# Antibody substitutions at the surface of TsaE

The binder covers a patch of strands, loops and helices on the tRNA threonylcarbamoyladenosine biosynthesis protein TsaE from the Microgenomates group. Aromatic and aliphatic side chains lie there among charged ones of both signs. All structures and binding outcomes here are predictions, with no affinity measurements behind them.

Target sequence: MEKVTREFTSKSAEETKSFAKNLAKKIKAGEIVALYGSLGAGKTTFVQGLVAGLGYEGRVFSPTFIFVRPYKLANSKHPPARLRQANRAGKTGNRKQKGKIKTLYHIDLYRVEKETDLKTLGIEEFLADKDAASVIEWPEKIDKILPKETIKIKIEIIGENERRIKVDE

Starting antibody Fv: VH: QVQLQESGPGLVEPSGTLSLTCAVSGGSSISDYQWTWVRQTPGTGLEWIGEINGDDETLYNPSLKSRVTISVDKSKNQFSLKLSSVIAADTAAYYCARDALGGNGLAYWGQGTLVTVSS VL: DIQMTQSPSSLSASVGDRVSITCRASQNVSNFLNWYQQKPGKAPKLLINAVKKLQSGVPSRVSGSGSGTDFTLTISSLQSEDFATYYCQQEFDDPYTFGQGTKVEIK

This is the structural model for those sequences.
């Protein structure tokens, strides 16, 4: 059992989306969200909330058949990692701001059967993208390559419309 | 080896509905993959129309969204395209395709079928 | 919509020549960039996906490069079967748009 740090009981798909939308405010560029749960637990509903919270307005559904779908984000709400240091260093000219999430990669590994398929997909390249964040459904397939700081979320079915959402960061 | 074959009327009257079917053979189940329609004209080139997956989820080109429907018939292993209220600019070669794994590219294509919009 | 601009629109070349075709996206498309070959009367054929990943059966003289907004298809030693029209396509943001094509003709 993973270490439990935070728990929320959702009573509807809308509550699941709202919880994920609020969590989106805390996601930074370069971060990875690993989303655990059985089939039908509400992982895609969670992703819909997360992606909406990051400002994406298009349709969102799991890329189960193509494994990866990018969502282009219009704006980043995260402060630049270097902003405080740049101010202290004074004016040196053409410094660039960093820390904006430009892309969310929605990854669904449900149909991945072999470790060699993971290399062919190039999943490590997506996870290494510092201008992006990733949300991964069925992350059990890649436990060995997930960074230690990965945000781990487990959705458990505890009733017909009820879900227990555990966030372990 | 998956094979795709488009079929349907080659001539459609203005204001009518263009209706095409893509038959999928060669061992691939339509429910296991993502499928795409593309069209081609000398004037607009290659144009992505939309996609459908094994869960009947669709995504359409916004320029066509009000007029386009893509659907699956799992019992016949076919998927279809309907484009309503057609105009002369809808005259094109229409292709069905299967998306590659990983979301990058259209790996298998039908031979294409020309549809002409003319009275 | 992300606009894909290919250059040149056409080129004339001889067997054995090295040719390069560029594709510029109006916005960053990451590595979601594909290349297709189309011969007259035939459907497009996927040559390369993810910028540089050759499809099965594509000869090694064909290669892709680039990132973000600027991409190149290179044929290192042109063969008779390479005379065709080539298209790039982005699959980063819908609608998934194609370049206008580059026709490679016999000189």
């Amino acid at each position: 059992m993973e270490k439990v740090t935070r728990e929320f009981t959702s009573k509807s798909a809308e509550e699941t989306k709202s919880f994920a939308k609020n969590l989106a405010k805390k996601i930074k560029a370069g971060e990875i969200v690993a989303l655990y749960g059985s089939l039908g637990a509400g992982k895609t509903t969670f992703v819909q909330g997360l992606v909406a919270g990051l400002g994406y307005e298009g349709r969102v559904f799991s890329p189960t058949f193509i494994f990866v779908r990018p969502y282009k984000l219009a704006n980043s709400k995260h402060p630049p990692a270097r902003l405080r240091q740049a101010n202290r260093a004074g004016k040196t000219g053409n410094r660039k701001q960093k820390g904006k999430i430009k892309t969310l990669y929605h990854i669904d590994l449900y149909r991945v059967e072999k470790e060699t398929d993971l290399k062919t997909l190039g999943i490590e390249e997506f996870l290494a993208d510092k201008d992006a964040a990733s949300v991964i459904e069925w992350p059990e397939k890649i436990d060995k390559i997930l960074p230690k700081e990965t945000i781990k979320i487990k959705i458990e079915i505890i009733g017909e419309n009820e879900r227990r959402i555990k966030v372990d960061e | 080896q998956v094979q795709l074959q488009e079929s349907g009327p080659g001539l459609v009257e203005p204001s009518g509905t263009l209706s095409l079917t893509c038959a999928v053979s060669g061992g691939s189940s339509i429910s296991d993959y993502q499928w795409t329609w593309v069209r081609q004209t000398p004037g607009t080139g290659l144009e992505w129309i939309g996609e459908i997956n094994g869960d009947d989820e669709t995504l359409y080109n916004p320029s066509l969204k009000s007029r386009v429907t893509i659907s699956v018939d799992k019992s016949k292993n076919q998927f279809s395209l309907k484009l309503s209220s057609v105009i002369a600019a809808d005259t094109a070669a229409y292709y069905c395709a299967r998306d590659a794994l990983g979301g990058n590219g259209l790996a298998y294509w039908g031979q294409g079928t020309l549809v002409t919009v003319s009275s | 919509d992300i606009q894909m601009t290919q250059s040149p629109s056409s080129l004339s070349a001889s067997v054995g020549d090295r040719v390069s075709i560029t594709c510029r996206a109006s916005q960053n498309v990451s590595n979601f960039l594909n290349w297709y070959q189309q011969k007259p009367g035939k459907a497009p054929k996927l040559l390369i996906n993810a910028v540089k990943k050759l499809q099965s059966g594509v000869p090694s003289r064909v290669s892709g490069s680039g990132s973000g907004t600027d991409f190149t298809l290179t044929i290192s030693s042109l063969q008779s079967e390479d005379f065709a029209t080539y298209y790039c396509q982005q699959e980063f943001d819908d609608p998934y748009t194609f370049g206008q094509g580059t026709k490679v003709e016999i000189k």

Binder residues are marked HC (heavy chain) or LC (light chain), and unmarked residues belong to the target. Numbering is sequential along each chain. Each trial modifies the baseline, the best design so far, and is compared with it.

## Trial 1: LC K53L

LC K53L makes predicted binding much weaker. The CDR-L2 lysine hydrogen-bonds to the backbone of T120, whereas the leucine variant cannot be placed reliably on the target. Leucine has no side-chain donor, which may explain the loss. The starting design remains the baseline.

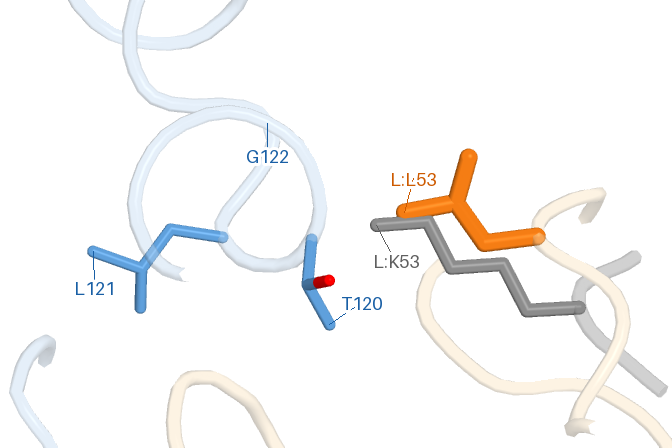
LC K53L near target T120, L121 and G122, with the old side chain gray, the new one orange and target residues blue. Only one of the repeated predictions is pictured each time, with dashes for its possible hydrogen bonds; the text counts only contacts that most of the models share.

## Trial 2: HC Y33H/LC F32V

With HC Y33H/LC F32V, predicted binding is far weaker. HC Y33 in CDR-H1 only grazes F65, while LC F32 in CDR-L1 rests against P70, Y105 and F126. The variant has no dependable bound arrangement and is dropped. Losing the broad phenyl ring is a plausible cause, but the two effects cannot be separated.

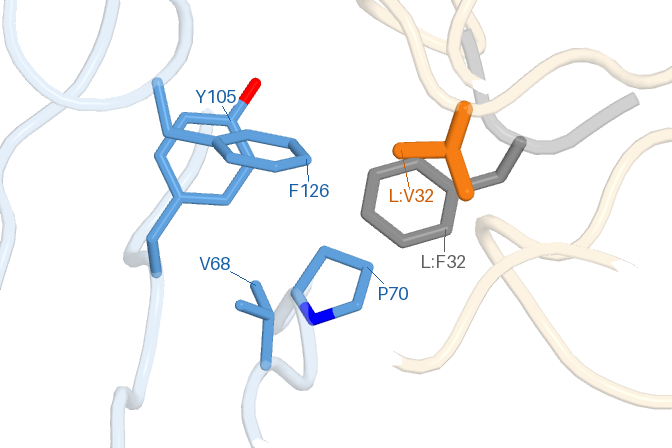
LC F32V with target V68, P70, Y105 and F126.

## Trial 3: HC D55E

HC D55E leaves predicted binding about the same. Both acids lie against F65 from CDR-H2, so the extra methylene appears to be tolerated without adding anything. The baseline is unchanged.

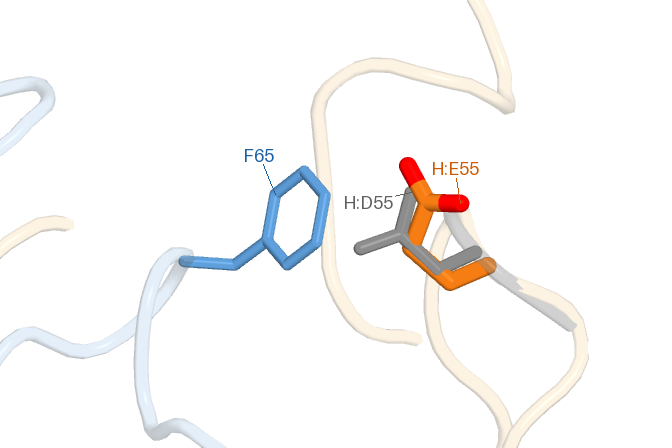
HC D55E beside target F65.

## Trial 4: HC Q34L

Predicted binding is much weaker with HC Q34L, which is discarded. The CDR-H1 glutamine sits against I66, and with leucine the complex becomes uncertain. A hydrophobic neighbour might seem to suit leucine, but the result suggests that glutamine's shape or polar amide matters.

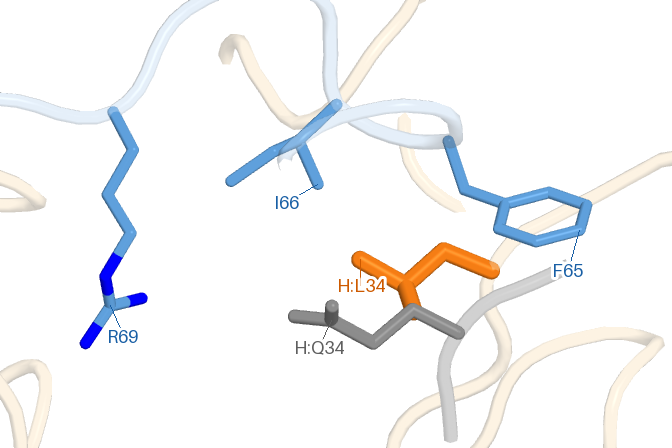
HC Q34L among target F65, I66 and R69.

## Trial 5: LC E91S

LC E91S gives stronger predicted binding and becomes the baseline. This CDR-L3 position only brushes P70 before and after, and HC T58 loses its side-chain hydrogen bond to R59, so the contacts do not explain the gain. One possibility is that a small neutral residue costs less to shield from water than an unpaired carboxylate.

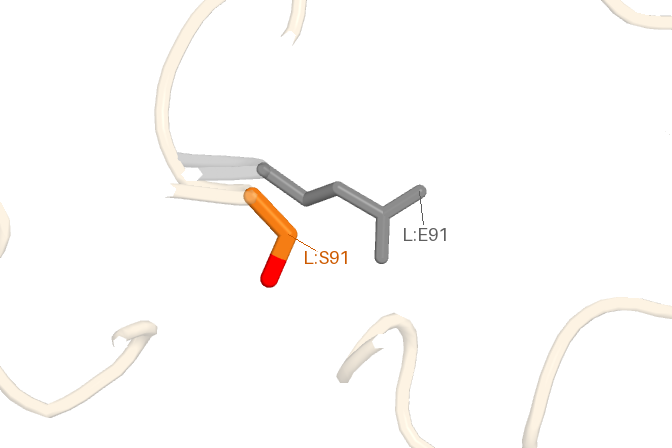
LC E91S, with no target residue close enough to be drawn.

## Trial 6: HC Q34W

HC Q34W leads to far weaker predicted binding and is set aside. Glutamine's contact with I66 gives way to a complex that cannot be modelled with confidence. The indole may be too bulky, and like leucine it lacks the amide.

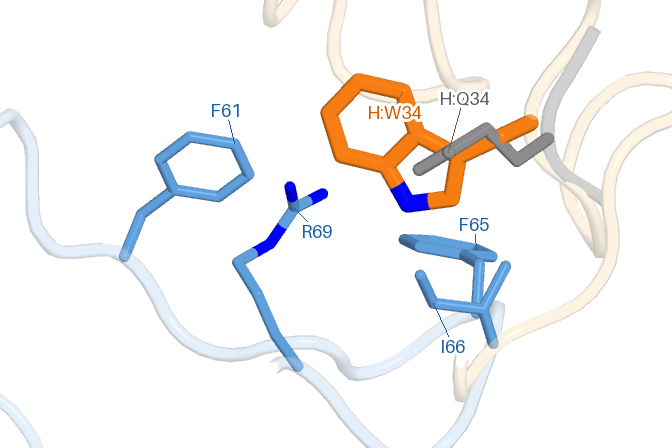
HC Q34W laid onto the earlier design's pose, with target F61, F65, I66 and R69.

## Trial 7: HC A100L

For HC A100L, predicted binding is weaker, so alanine stays. The CDR-H3 alanine skims I66, while leucine finds no consistent partner on the target. LC F32 gains contact with V68, but HC L101 loses F67. The larger side chain may be displacing its own loop.

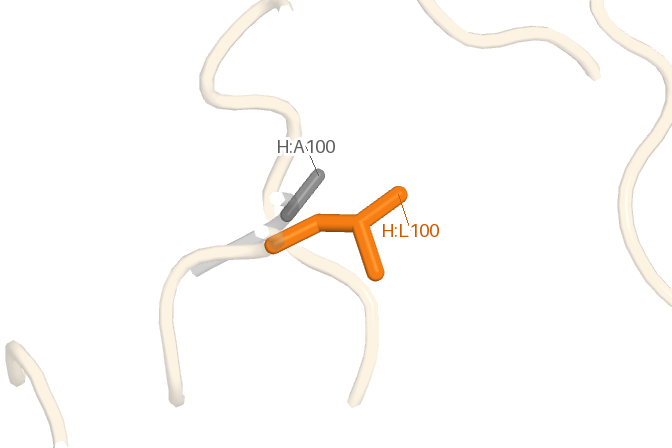
HC A100L, with no target residue within drawing range.

## Trial 8: HC T58R/L59I

HC T58R/L59I weakens predicted binding and is not kept. In CDR-H2, the backbone of HC T58 hydrogen-bonds to R59, which the new arginine hardly reaches. HC L59 only grazes R69, whereas isoleucine settles against F61; HC D32 also gains packing with R111. The lost bond or repulsion between arginines could outweigh these gains, though neither substitution is tested alone.

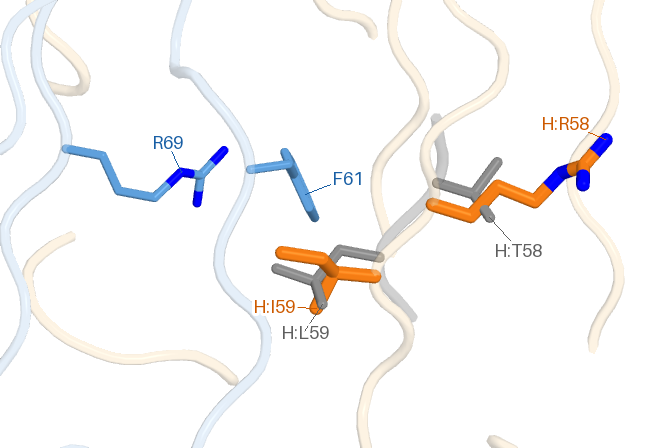
HC T58R/L59I with target F61 and R69.

## Trial 9: HC D99G/LC N31R

Predicted binding is essentially unchanged by HC D99G/LC N31R. Glycine gives up the faint contact that HC D99 in CDR-H3 makes with I66. In CDR-L1, LC N31 just brushes F126, while arginine lies along E125 and forms a salt bridge with it. HC L101 also picks up I66. The effects may cancel or may each be small, and the baseline stands.

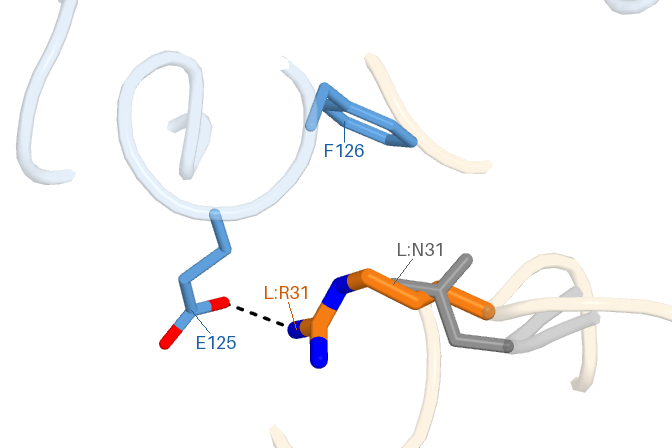
LC N31R beside target E125 and F126.

## Trial 10: HC G54R

HC G54R makes predicted binding far weaker and is dropped. The CDR-H2 glycine lies at the fringe of F65, and the arginine variant has no reliable placement. The loop may need glycine's backbone freedom, or a long cation may fit poorly near F65 and R111.

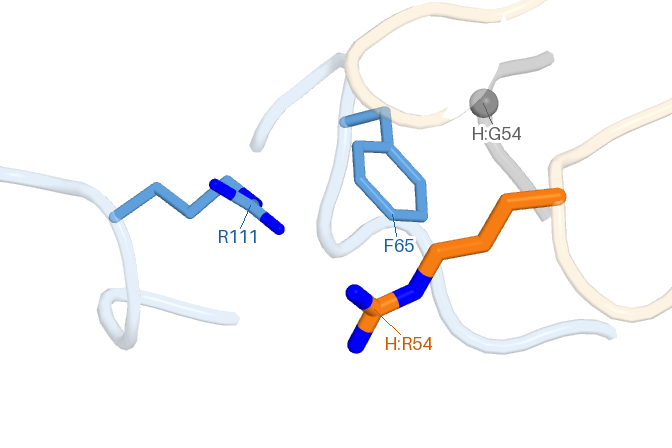
HC G54R near target F65 and R111.

## Trial 11: HC D55E

Repeated on the baseline carrying LC E91S, HC D55E again makes no clear difference to predicted binding. Glutamate preserves aspartate's contact with F65, suggesting that either length fits. It is not adopted in this trial.

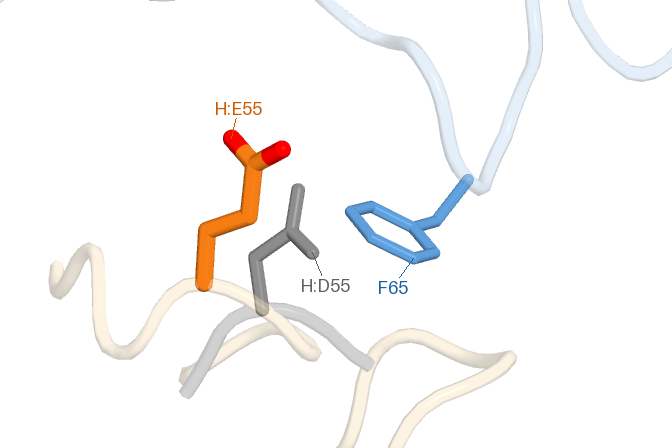
HC D55E next to target F65.

## Trial 12: HC E57G

With HC E57G, predicted binding is weaker. The CDR-H2 glutamate leans on F61, while glycine has no lasting target contact. Even a charged side chain can cover an aromatic ring with its methylenes, and that cover is probably what is missed. Glutamate stays.

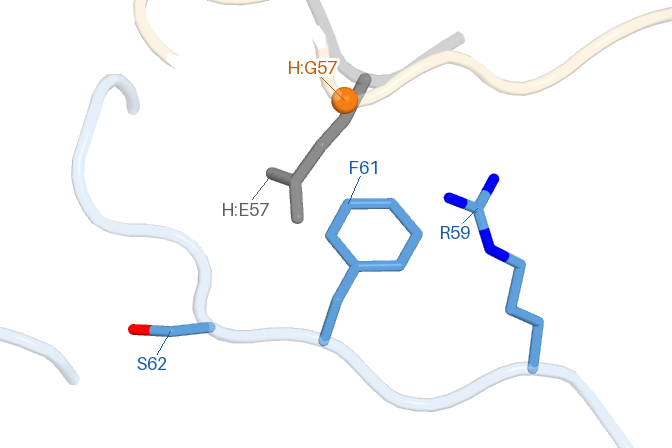
HC E57G with target R59, F61 and S62.

## Trial 13: HC Q34G/A100V

HC Q34G/A100V yields much weaker predicted binding and is discarded. Both original residues meet I66, HC Q34 firmly and HC A100 lightly, and the variant's position on the target is uncertain. Either substitution could be responsible, since other replacements at each site also weaken predicted binding.

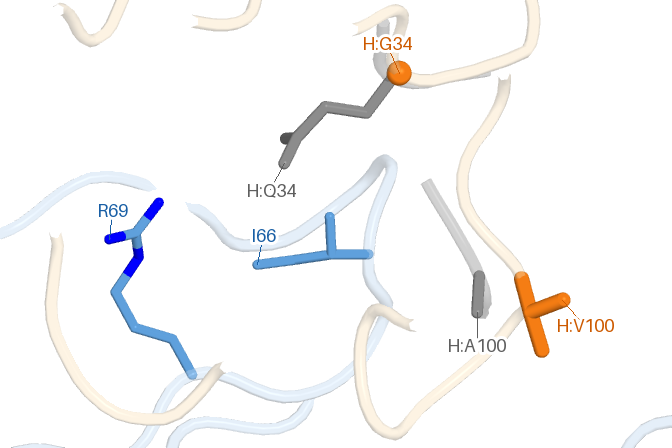
HC Q34G/A100V with target I66 and R69.

## Trial 14: HC L101V

Predicted binding is stronger with HC L101V, which joins LC E91S in the baseline. Leucine at this CDR-H3 position contacts F67, while valine nestles against both I66 and F67. The shorter, β-branched side chain seems to fit this hydrophobic stretch more closely.

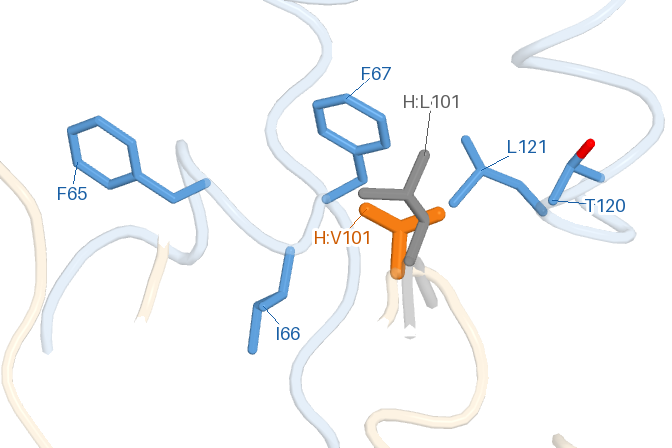
HC L101V among target F65, I66, F67, T120 and L121.

## Trial 15: HC N104I

HC N104I results in weaker predicted binding and is not retained. The CDR-H3 asparagine hydrogen-bonds to the backbone of V68, whereas isoleucine makes no steady contact. LC F32 gains V68, but HC V101 loses I66, HC G102 loses its backbone bond to I66, and HC Q34 loses a hydrogen bond it makes to R69 in this baseline. The asparagine probably helps hold the loop in place.

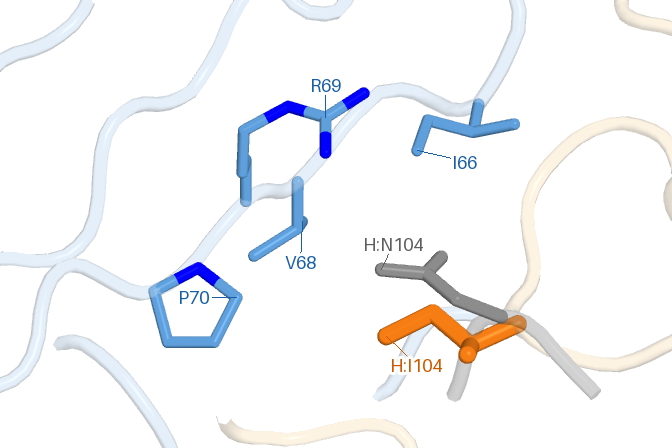
HC N104I with target I66, V68, R69 and P70.

## Trial 16: HC L59Q

Under HC L59Q, predicted binding is weaker, so leucine remains. In this baseline the CDR-H2 leucine lies along R59; glutamine contacts F61 instead, and the bond from HC Q34 to R69 disappears. Isoleucine also contacted F61 in trial 8, so reaching that ring appears insufficient by itself, and leucine's particular shape may matter.

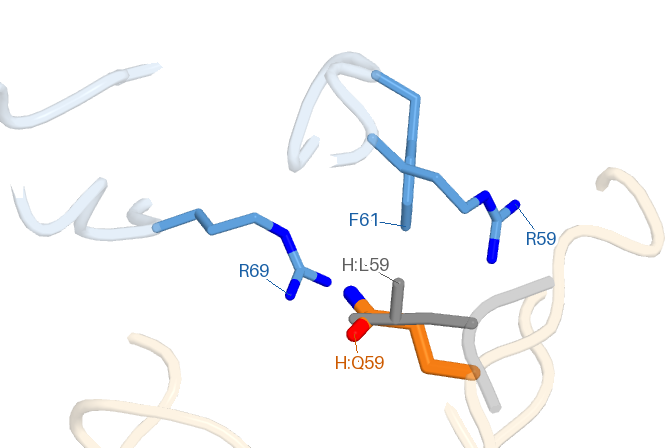
HC L59Q with target R59, F61 and R69.

## Trial 17: HC D55E/LC S30K

HC D55E/LC S30K strengthens predicted binding, and both substitutions enter the baseline. HC E55 keeps the contact with F65. In CDR-L1, serine's hydrogen bond to Y105 is exchanged for a salt bridge from lysine to D129. The neutral results for HC D55E on earlier baselines point toward the lysine, but LC S30K is never tested alone, so the gain belongs to the pair.

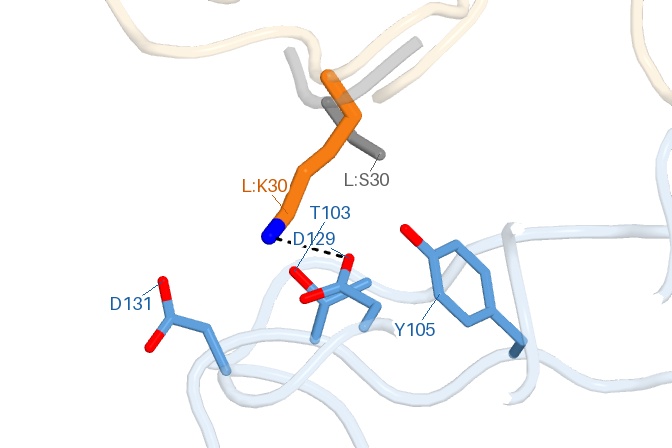
LC S30K with target T103, Y105, D129 and D131.

## The resulting design

The best design carries HC D55E/L101V and LC S30K/E91S. Its predicted binding is much stronger than that of the starting design, and its interface is modelled with confidence.

Final sequence: VH: QVQLQESGPGLVEPSGTLSLTCAVSGGSSISDYQWTWVRQTPGTGLEWIGEINGEDETLYNPSLKSRVTISVDKSKNQFSLKLSSVIAADTAAYYCARDAVGGNGLAYWGQGTLVTVSS VL: DIQMTQSPSSLSASVGDRVSITCRASQNVKNFLNWYQQKPGKAPKLLINAVKKLQSGVPSRVSGSGSGTDFTLTISSLQSEDFATYYCQQSFDDPYTFGQGTKVEIK

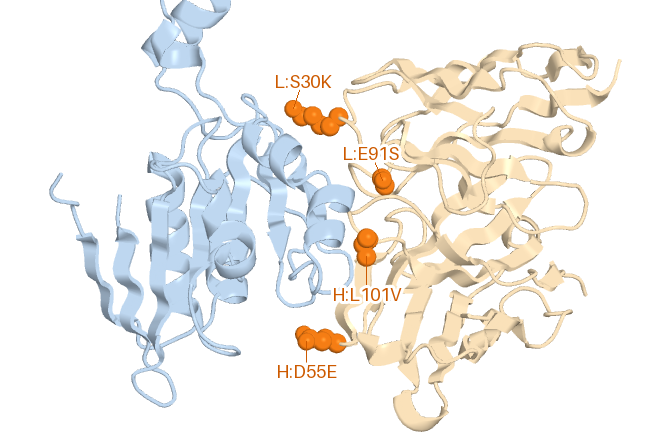
The whole final complex, with the target pale blue, the binder pale orange and side chains that differ from the start as orange spheres.

## What TsaE wants from a binder

The predictions favor a close fit to the target loop bearing F61, F65, I66 and F67. Compact, hydrophobic HC V101 covers I66 and F67, and HC G102 pairs with the backbone of I66. HC N53 and either acid at HC position 55 meet F65, while HC E57 and HC L59 cover F61. On the neighbouring surface, aromatic LC F32 and LC F92 share P70, with the former also reaching Y105 and F126.

Polar partners complete the modelled interface. R69 engages HC Q34, HC E51 and LC Y96, and R59 bonds to HC T58. Acidic HC D32 and LC D93 pair with R111 and K72, and basic LC K30 pairs with D129. The predictions also favor small, neutral LC S91 over glutamate, for reasons the contacts leave open.

They disfavor replacing HC Q34, trading the polar HC N104 or LC K53 for hydrophobic residues, adding bulk at HC G54 or HC A100, and stripping the side chain from HC E57. An added contact, even a salt bridge, does not guarantee stronger predicted binding.